The target is the clostridial 16S rRNA (guanine(966)-N(2))-methyltransferase RsmD.

Target sequence: MRIIGGKHKGRKLRSFDGTDVRPTSDRAREALFNIFQTKIFGCDFYDGFCGSGAVGIEALSRGANVVMTDISPLSVKLTNENLAMIAEKAEVAESDCLKYLSNTKKRFDIIFLDPPYATDLGKKALAVVSCRGLLKEGGFAIFESDKEYVEAFDEIAFIRSRKYGKAIFNIYGKK

Starting nanobody, numbered sequentially along the chain: DVQLVESGGGLVQPGGSLRLSCAASESLENIGVVAWYRQGPGEQRELVAVIIIDGSTAYADSVKGRFTISRDNAKNMVYLLMSNLRPEDTAVYYCNRSSRGPWGQGTQVTVSS

The two are predicted to dock like this:
Amino acid sequence: MRIIGGKHKGRKLRSFDGTDVRPTSDRAREALFNIFQTKIFGCDFYDGFCGSGAVGIEALSRGANVVMTDISPLSVKLTNENLAMIAEKAEVAESDCLKYLSNTKKRFDIIFLDPPYATDLGKKALAVVSCRGLLKEGGFAIFESDKEYVEAFDEIAFIRSRKYGKAIFNIYGKK
Amino acid sequence: DVQLVESGGGLVQPGGSLRLSCAASESLENIGVVAWYRQGPGEQRELVAVIIIDGSTAYADSVKGRFTISRDNAKNMVYLLMSNLRPEDTAVYYCNRSSRGPWGQGTQVTVSS
Repeated sequence: MRIIGGKHKGRKLRSFDGTDVRPTSDRAREALFNIFQTKIFGCDFYDGFCGSGAVGIEALSRGANVVMTDISPLSVKLTNENLAMIAEKAEVAESDCLKYLSNTKKRFDIIFLDPPYATDLGKKALAVVSCRGLLKEGGFAIFESDKEYVEAFDEIAFIRSRKYGKAIFNIYGKK
Repeated sequence: DVQLVESGGGLVQPGGSLRLSCAASESLENIGVVAWYRQGPGEQRELVAVIIIDGSTAYADSVKGRFTISRDNAKNMVYLLMSNLRPEDTAVYYCNRSSRGPWGQGTQVTVSS
């Protein structure tokens, strides 16, 4: 798994169980960052299900201020190892995403949500983002899923979905 | 504009129960998300519970397992069933679909022996 752009372009990141990053994952991550490439520098970015940190660290490499959370202590450990490998620091916390979003005093330009596909965690997170007003003006919440998700929220609006292989990015904007 | 009006608050003892009601001025089928918020004395307003149009719910950690949000589309009502109430649940409770307001008058819940 490699950082695609920014300060750390080309640096290799570790994955779970030492597996190499597949080209399809790199292409989906590149496509994701093309969605908001004009906003990423200097923005406040939240990665709510960070895993190995691949998305959050890509944002950091591109100049974002990043917060990453994951409920798994193994994910938090791996993310911190990857940050250390590139000599960077970011806020990484062992937390349930819904708990974090329900309690944070921060607002974000970009919120990225990649929960396990067989859960309702993504739609719950979007509802909390809307009900707590967690997006800044012009901000986006992106929910990665295996099916398009369209829902009417009060403070965020569905813009479009973009499909890259099995991944669908459901893009919501601040109203 | 949709109006949401809170009722059902009162004085209860610790461990007691209350059900708050949120009456909608329009069909709930046109309202994607409704939430309960609360504001304690000298505190910031905080999210308590959320219900989505499909019935999915989310709760603040402080109330999880004790509070239940529900909706009745036929009556245009959203409810908050509060069980095992504690003094720290004392607050004005508001229902809203937005963090920005406008806010209703709310309904006072006081938990005191």

All structures and binding effects described here are computed predictions rather than measurements.

The first variant puts leucine in place of the binder's Ile52, a CDR2 residue resting against target Lys123 and Ala127. This yields a binder predicted to grip the target far more firmly, and it becomes the best design so far. Leucine touches the same residues, so the contacts do not explain the gain, though its different branching may fit them better.

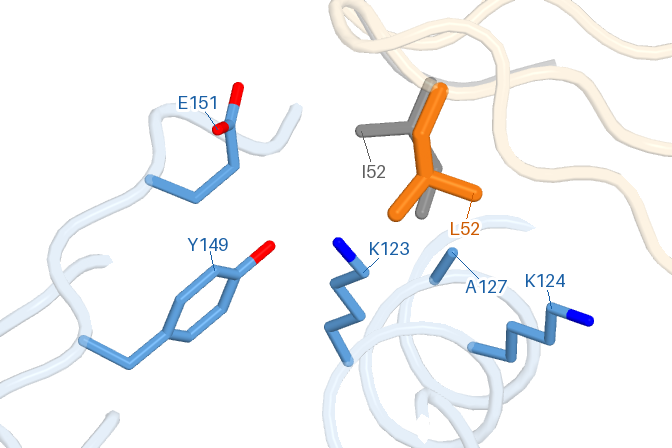
Leucine in place of Ile52 near target Lys123 and Ala127, with the old side chain gray, the new one orange and target residues blue. These views use one predicted model apiece and draw its polar contacts as dashes; a bond that most other predictions lack is treated as absent in the text.

On the Leu52 design, the next variant has leucine in place of Ile53, tyrosine in place of Ser56 and serine in place of Arg97. Ile53 grazes target Glu151, Ser56 lies against target Lys124, and Arg97, in CDR3, forms a salt bridge with target Asp154. The change badly hurts predicted binding and is dropped. No reliable pose emerges, but serine cannot keep the charge pair, which is one plausible cause.

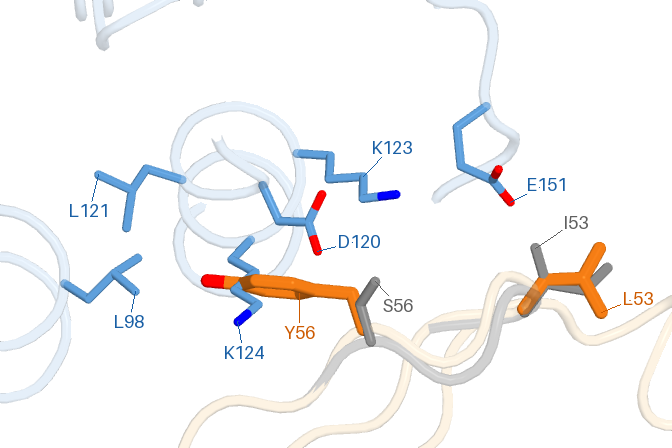
Tyrosine in place of Ser56 and leucine in place of Ile53, overlaid on the earlier pose near target Lys124 and Glu151.

Lysine in place of Ser98 alters a CDR3 residue that hydrogen bonds to target Asp154 and Glu155. The model suggests that this leaves affinity much lower than before, and Ser98 stays. The variant cannot be placed with confidence. Although lysine complements these acids in charge, it may be too long for the space.

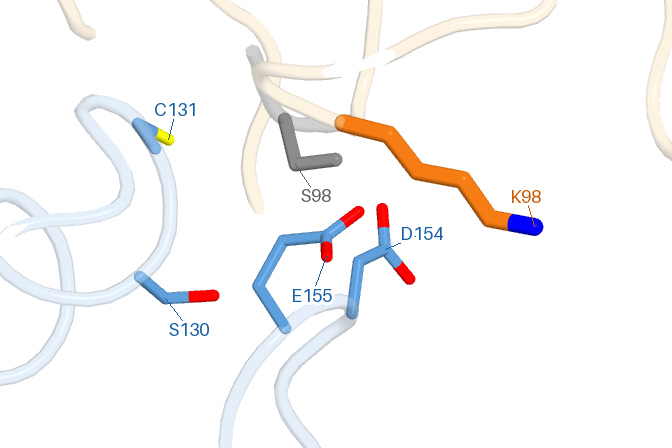
Lysine in place of Ser98, beside target Asp154 and Glu155.

Another variant combines tyrosine in place of Val33, methionine in place of Leu52 and arginine in place of Ser99. Val33, in CDR1, touches target Phe153, Leu52 meets target Lys123 and Ala127, and Ser99 contacts target Arg132 while hydrogen bonding to Cys131 and Glu155. With these mutations, predicted binding falls steeply, and none is kept. The pose is uncertain, though the longer side chains may crowd the interface.

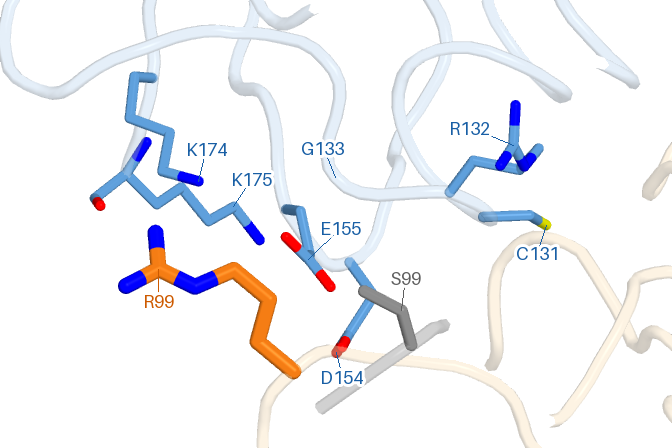
Arginine in place of Ser99, overlaid on the earlier pose near target Arg132 and Glu155.

Next come serine in place of Asn30, valine in place of Ala58 and asparagine in place of Arg100. Only Arg100 has steady contacts, including a salt bridge to target Asp154 and a backbone hydrogen bond to target Glu155. Taking on all three brings a large predicted improvement in binding, making this the best design so far. Val58 now packs against target Lys124 and Val128, while Asn100 gives up the salt bridge but hydrogen bonds to Glu155. Binder Ser99 trades its Glu155 bonds for one to the backbone of target Arg132. The added nonpolar packing may contribute, but no mutation is tested alone.

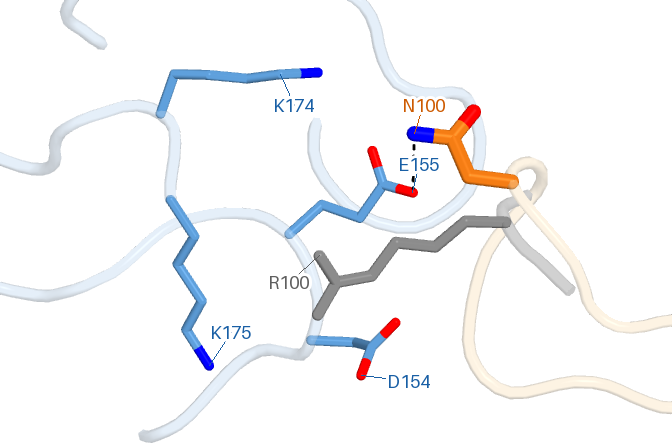
Asparagine in place of Arg100, beside target Asp154 and Glu155.

That design then receives glycine in place of Val50, valine in place of Ile53 and alanine in place of Asn100. The old residues respectively touch target Cys131, brush Glu151 and hydrogen bond to Glu155. The resulting binder is expected to grip far less firmly and is set aside. Without a dependable pose, lost packing and hydrogen bonding are only possible explanations.

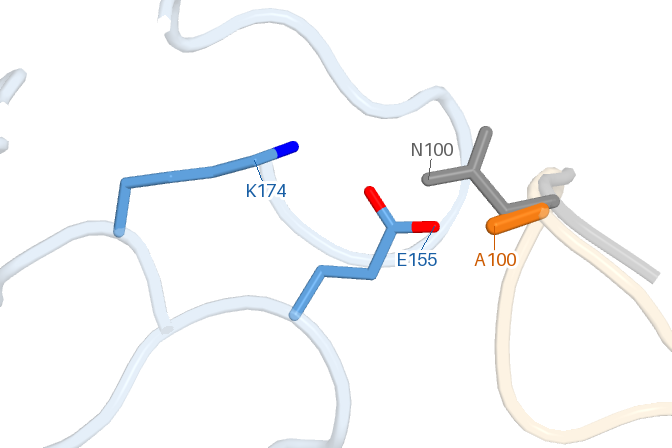
Alanine in place of Asn100, near target Glu155 and Lys174.

Glycine in place of Ser56 and tyrosine in place of Thr57 accompany glutamine in place of Arg97. Ser56 now hydrogen bonds to target Lys123, the Thr57 backbone bonds to target Lys124, and Arg97 pairs with target Asp154. The change greatly hurts modelled binding and is not retained. Tyr57 keeps the backbone bond and binder Ala35 gains contact with target Cys131, but Gly56 loses the Lys123 bond and Gln97 touches Asp154 without a salt bridge. These polar losses probably matter.

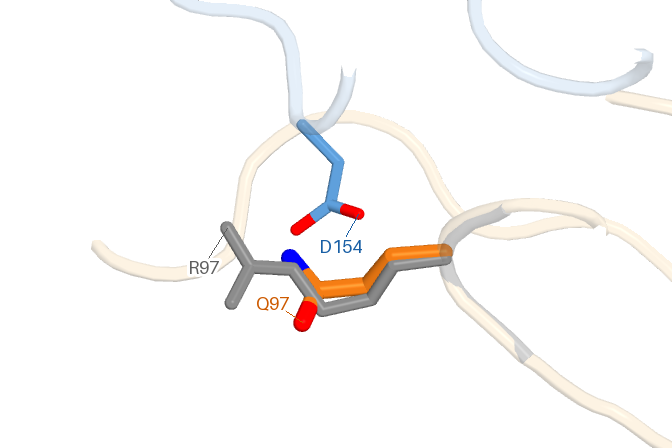
Glutamine in place of Arg97, beside target Asp154.

Alanine in place of Val33 shortens the side chain that meets target Phe153. The model suggests that affinity ends up much lower, so valine remains. Ala33 has no steady target contact, implying that a lone methyl group cannot reach the aromatic ring as valine does.

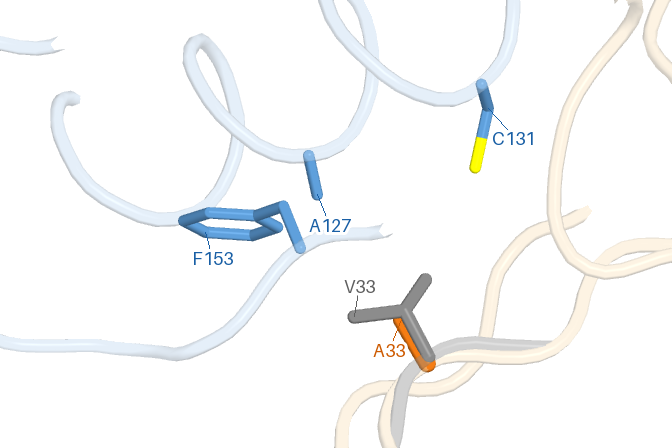
Alanine in place of Val33, near target Ala127, Cys131 and Phe153.

The next variant carries glutamine in place of Leu52, phenylalanine in place of Arg97 and tyrosine in place of Asn100. On the target, Leu52 touches Lys123 and Ala127, Arg97 pairs with Asp154, and Asn100 bonds to Glu155. With these in place, computed binding falls sharply, and the variant is discarded. Its contacts are unresolved, but it both makes a nonpolar contact polar and removes a complementary charge.

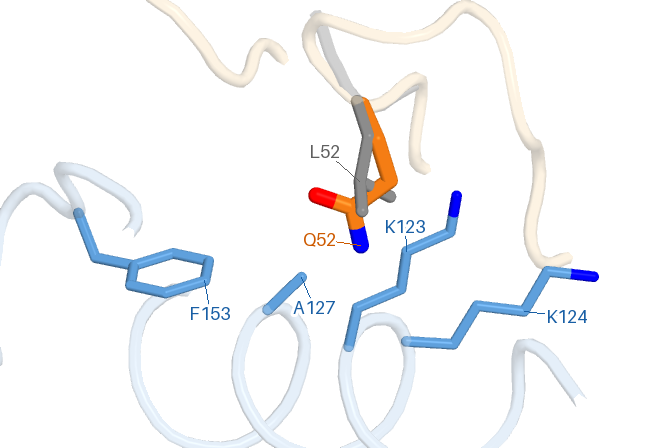
Glutamine in place of Leu52, overlaid on the earlier pose near target Lys123 and Ala127.

Phenylalanine in place of Val50, threonine in place of Ser56 and glutamine in place of Asn100 enlarge residues that contact target Cys131, Lys123 and Glu155, respectively. Were the binder to adopt them, the predicted result would be a large loss of binding, so they are left out. No trustworthy pose is found; crowding by the phenylalanine ring is one possibility.

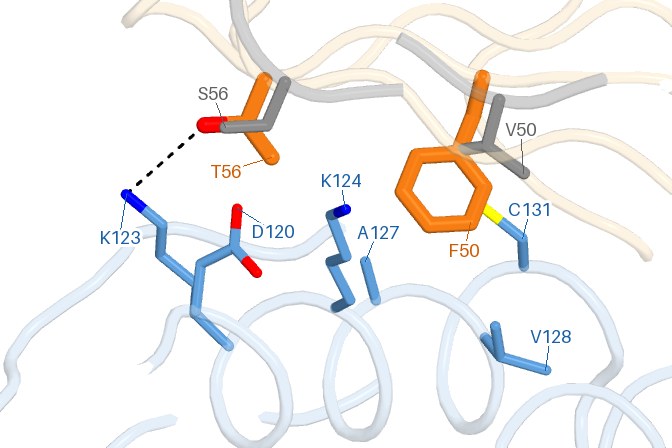
Phenylalanine in place of Val50 and threonine in place of Ser56, near target Lys123 and Cys131.

Within CDR2, aspartate in place of Ile53 joins serine in place of Asp54 and threonine in place of Ser56. Ile53 skims target Glu151, while Asp54 forms a salt bridge and Ser56 a hydrogen bond with target Lys123. This yields a binder predicted to hold far less firmly, and it is dropped. Its placement is unclear, but removing an acid beside Lys123 and adding one near Glu151 could both be costly.

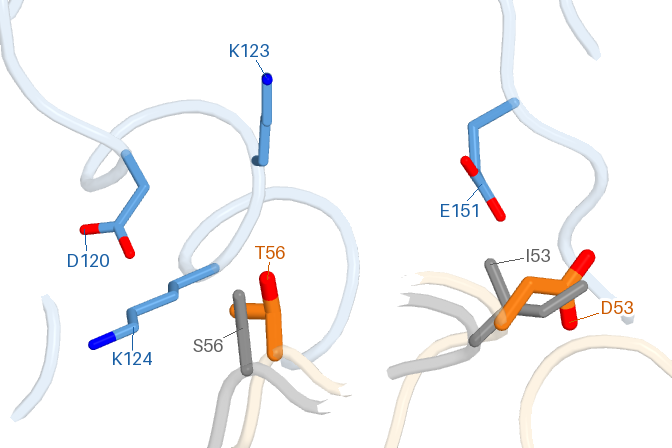
Threonine in place of Ser56 and aspartate in place of Ile53, near target Lys123 and Glu151.

Alanine in place of Ser99 removes a hydroxyl that bonds to the backbone of target Cys131 and Arg132. The change is about neutral for predicted binding, and the best design so far keeps serine. Ala99 preserves the backbone-to-backbone bond with Cys131 and the packing against Arg132, suggesting that the hydroxyl is dispensable.

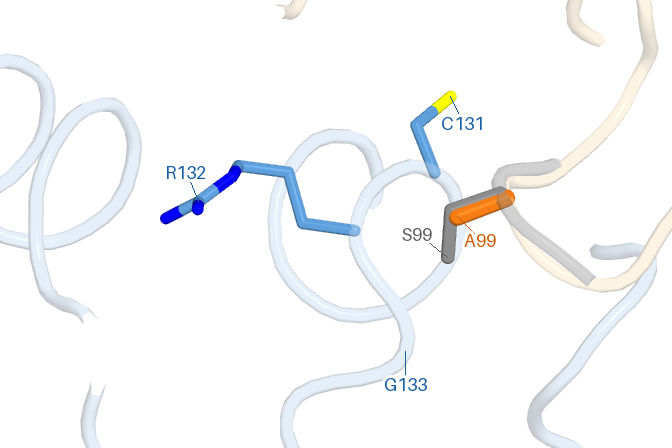
Alanine in place of Ser99, beside target Cys131 and Arg132.

Alanine in place of Ser99 recurs, with phenylalanine in place of Leu52 and histidine in place of Arg97. Their target partners are Cys131 and Arg132 for Ser99, Lys123 and Ala127 for Leu52, and Asp154 for Arg97. The model puts affinity far lower than before, and the set is rejected. There is no reliable pose, but because Ala99 alone is tolerated, the ring at 52 or the loss of Arg97 is the likelier cause.

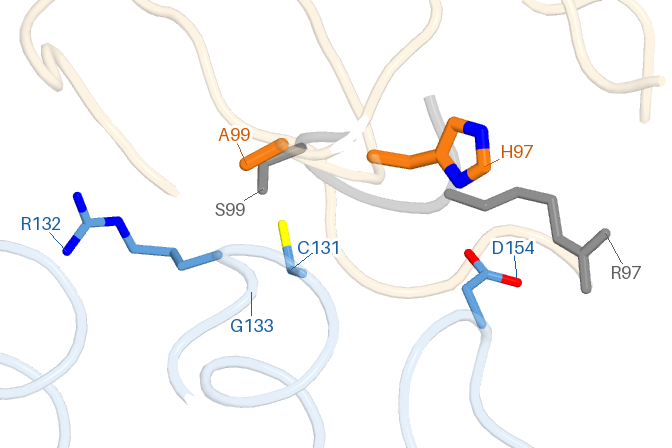
Alanine in place of Ser99 and histidine in place of Arg97, near target Cys131, Arg132 and Asp154.

Another variant has tryptophan in place of Val33, tyrosine in place of Thr57 and leucine in place of Ser99. Val33 meets target Phe153, Thr57 bonds to target Lys124, and Ser99 engages target Cys131 and Arg132. With these mutations, predicted binding falls a long way, and none carries forward. The complex is poorly defined, though tryptophan may be too bulky beside Phe153.

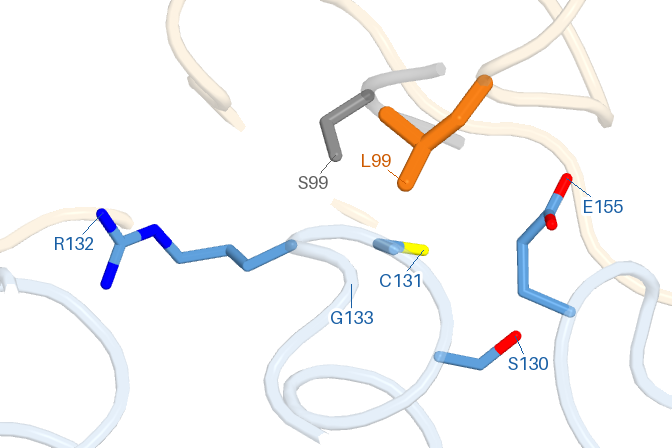
Leucine in place of Ser99, near target Cys131, Arg132 and Glu155.

Aspartate in place of Ser56 comes with valine in place of Ser99 and arginine in place of Gly101. Ser56 bonds to target Lys123, Ser99 bonds to target Cys131 and Arg132, and Gly101, in CDR3, has no steady partner. Adopting them gives a predicted improvement in binding, and this becomes the best design so far. Asp56 forms a salt bridge with Lys123 despite nearby target Asp120, Arg101 forms one with target Asp154, and Val99 keeps the backbone bond to Cys131. Binder Ala35 and Ser98 gain contact with Cys131, and binder Leu47 with target Ser102. The new charge pairs plausibly help, although neither is isolated.

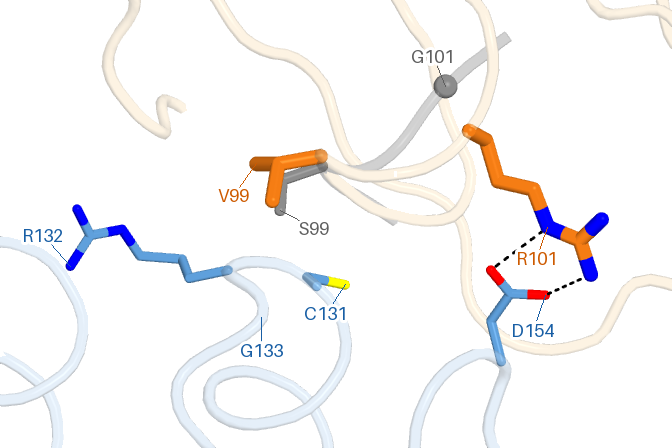
Valine in place of Ser99 and arginine in place of Gly101, near target Cys131, Arg132 and Asp154.

This design next takes alanine in place of Ser98, phenylalanine in place of Asn100 and glutamine in place of Arg101. Ser98 hydrogen bonds to target Asp154 and Glu155, Asn100 bonds to Glu155, and Arg101 pairs with Asp154. The resulting binder is predicted to grip far less firmly and is not kept. Ala98 and Phe100 still touch the target but lose their hydrogen bonds, while Gln101 bonds to both acids without a salt bridge. Packing alone seems a poor substitute at this acidic loop.

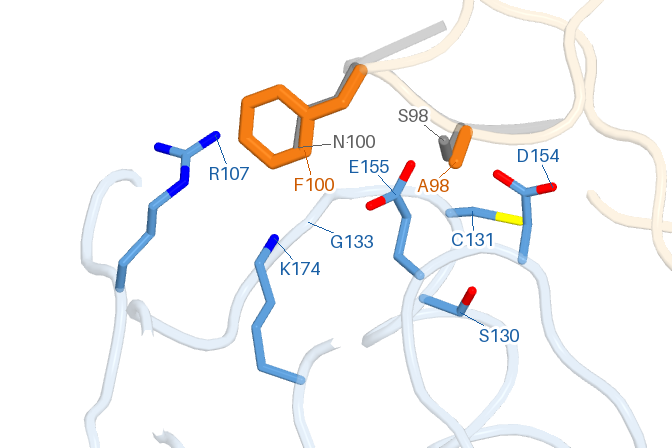
Alanine in place of Ser98 and phenylalanine in place of Asn100, near target Gly133, Asp154 and Glu155.

Serine in place of Asn100 changes a residue that lies against target Glu155 and hydrogen bonds to it. The mutation is roughly neutral for predicted binding, so asparagine stays. Ser100 loses the packing but keeps both backbone and side-chain bonding to Glu155, which is apparently sufficient.

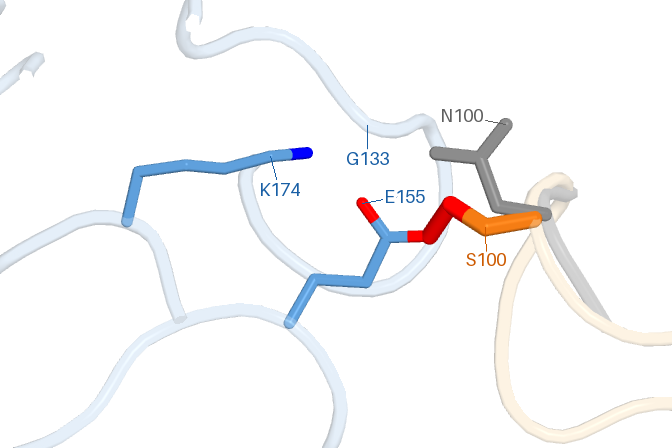
Serine in place of Asn100, near target Gly133, Glu155 and Lys174.

The best design overall differs from the start by Ser30, Leu52, Asp56, Val58, Val99, Asn100 and Arg101. It is predicted to bind far better than the starting nanobody, through a confidently modelled interface.

Final sequence: DVQLVESGGGLVQPGGSLRLSCAASESLESIGVVAWYRQGPGEQRELVAVILIDGDTVYADSVKGRFTISRDNAKNMVYLLMSNLRPEDTAVYYCNRSVNRPWGQGTQVTVSS

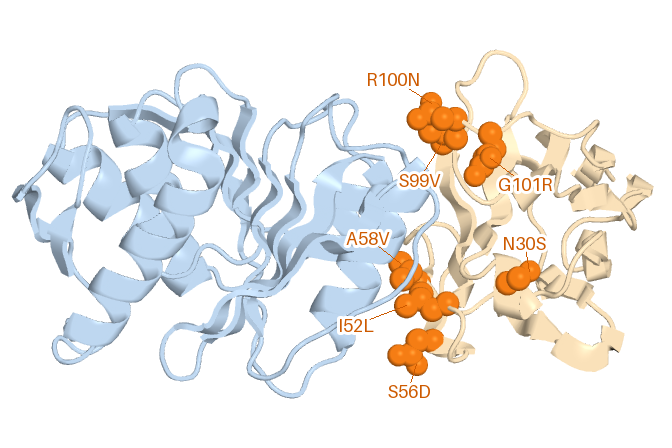
The whole final complex, with the target pale blue, the binder pale orange and side chains that differ from the start as orange spheres.

Against this target, the predictions favor medium-sized aliphatic side chains: Val33 against target Phe153 and Leu52 against target Lys123 and Ala127, both supported by single mutations, and probably Val58 against target Lys124 and Val128. They also favor complementary charges, with binder Asp54 and Asp56 facing target Lys123, and binder Arg97 and Arg101 facing target Asp154. The target's Asp154 and Glu155 suit small hydrogen-bonding partners, namely serine at binder position 98 and asparagine or serine at 100. Binder positions 57 and 99 bond through their backbones, and 99 accepts serine, alanine or valine. Framework Tyr37, Leu47 and Asp61 also contact the target but are never varied.

The predictions disfavor alanine at 33 and lysine at 98. Less directly, since these mutations come only in combinations, they argue against replacing Arg97, stripping polar groups from the residues facing the acidic loop, or placing aromatic rings at 33, 50, 52 or 100.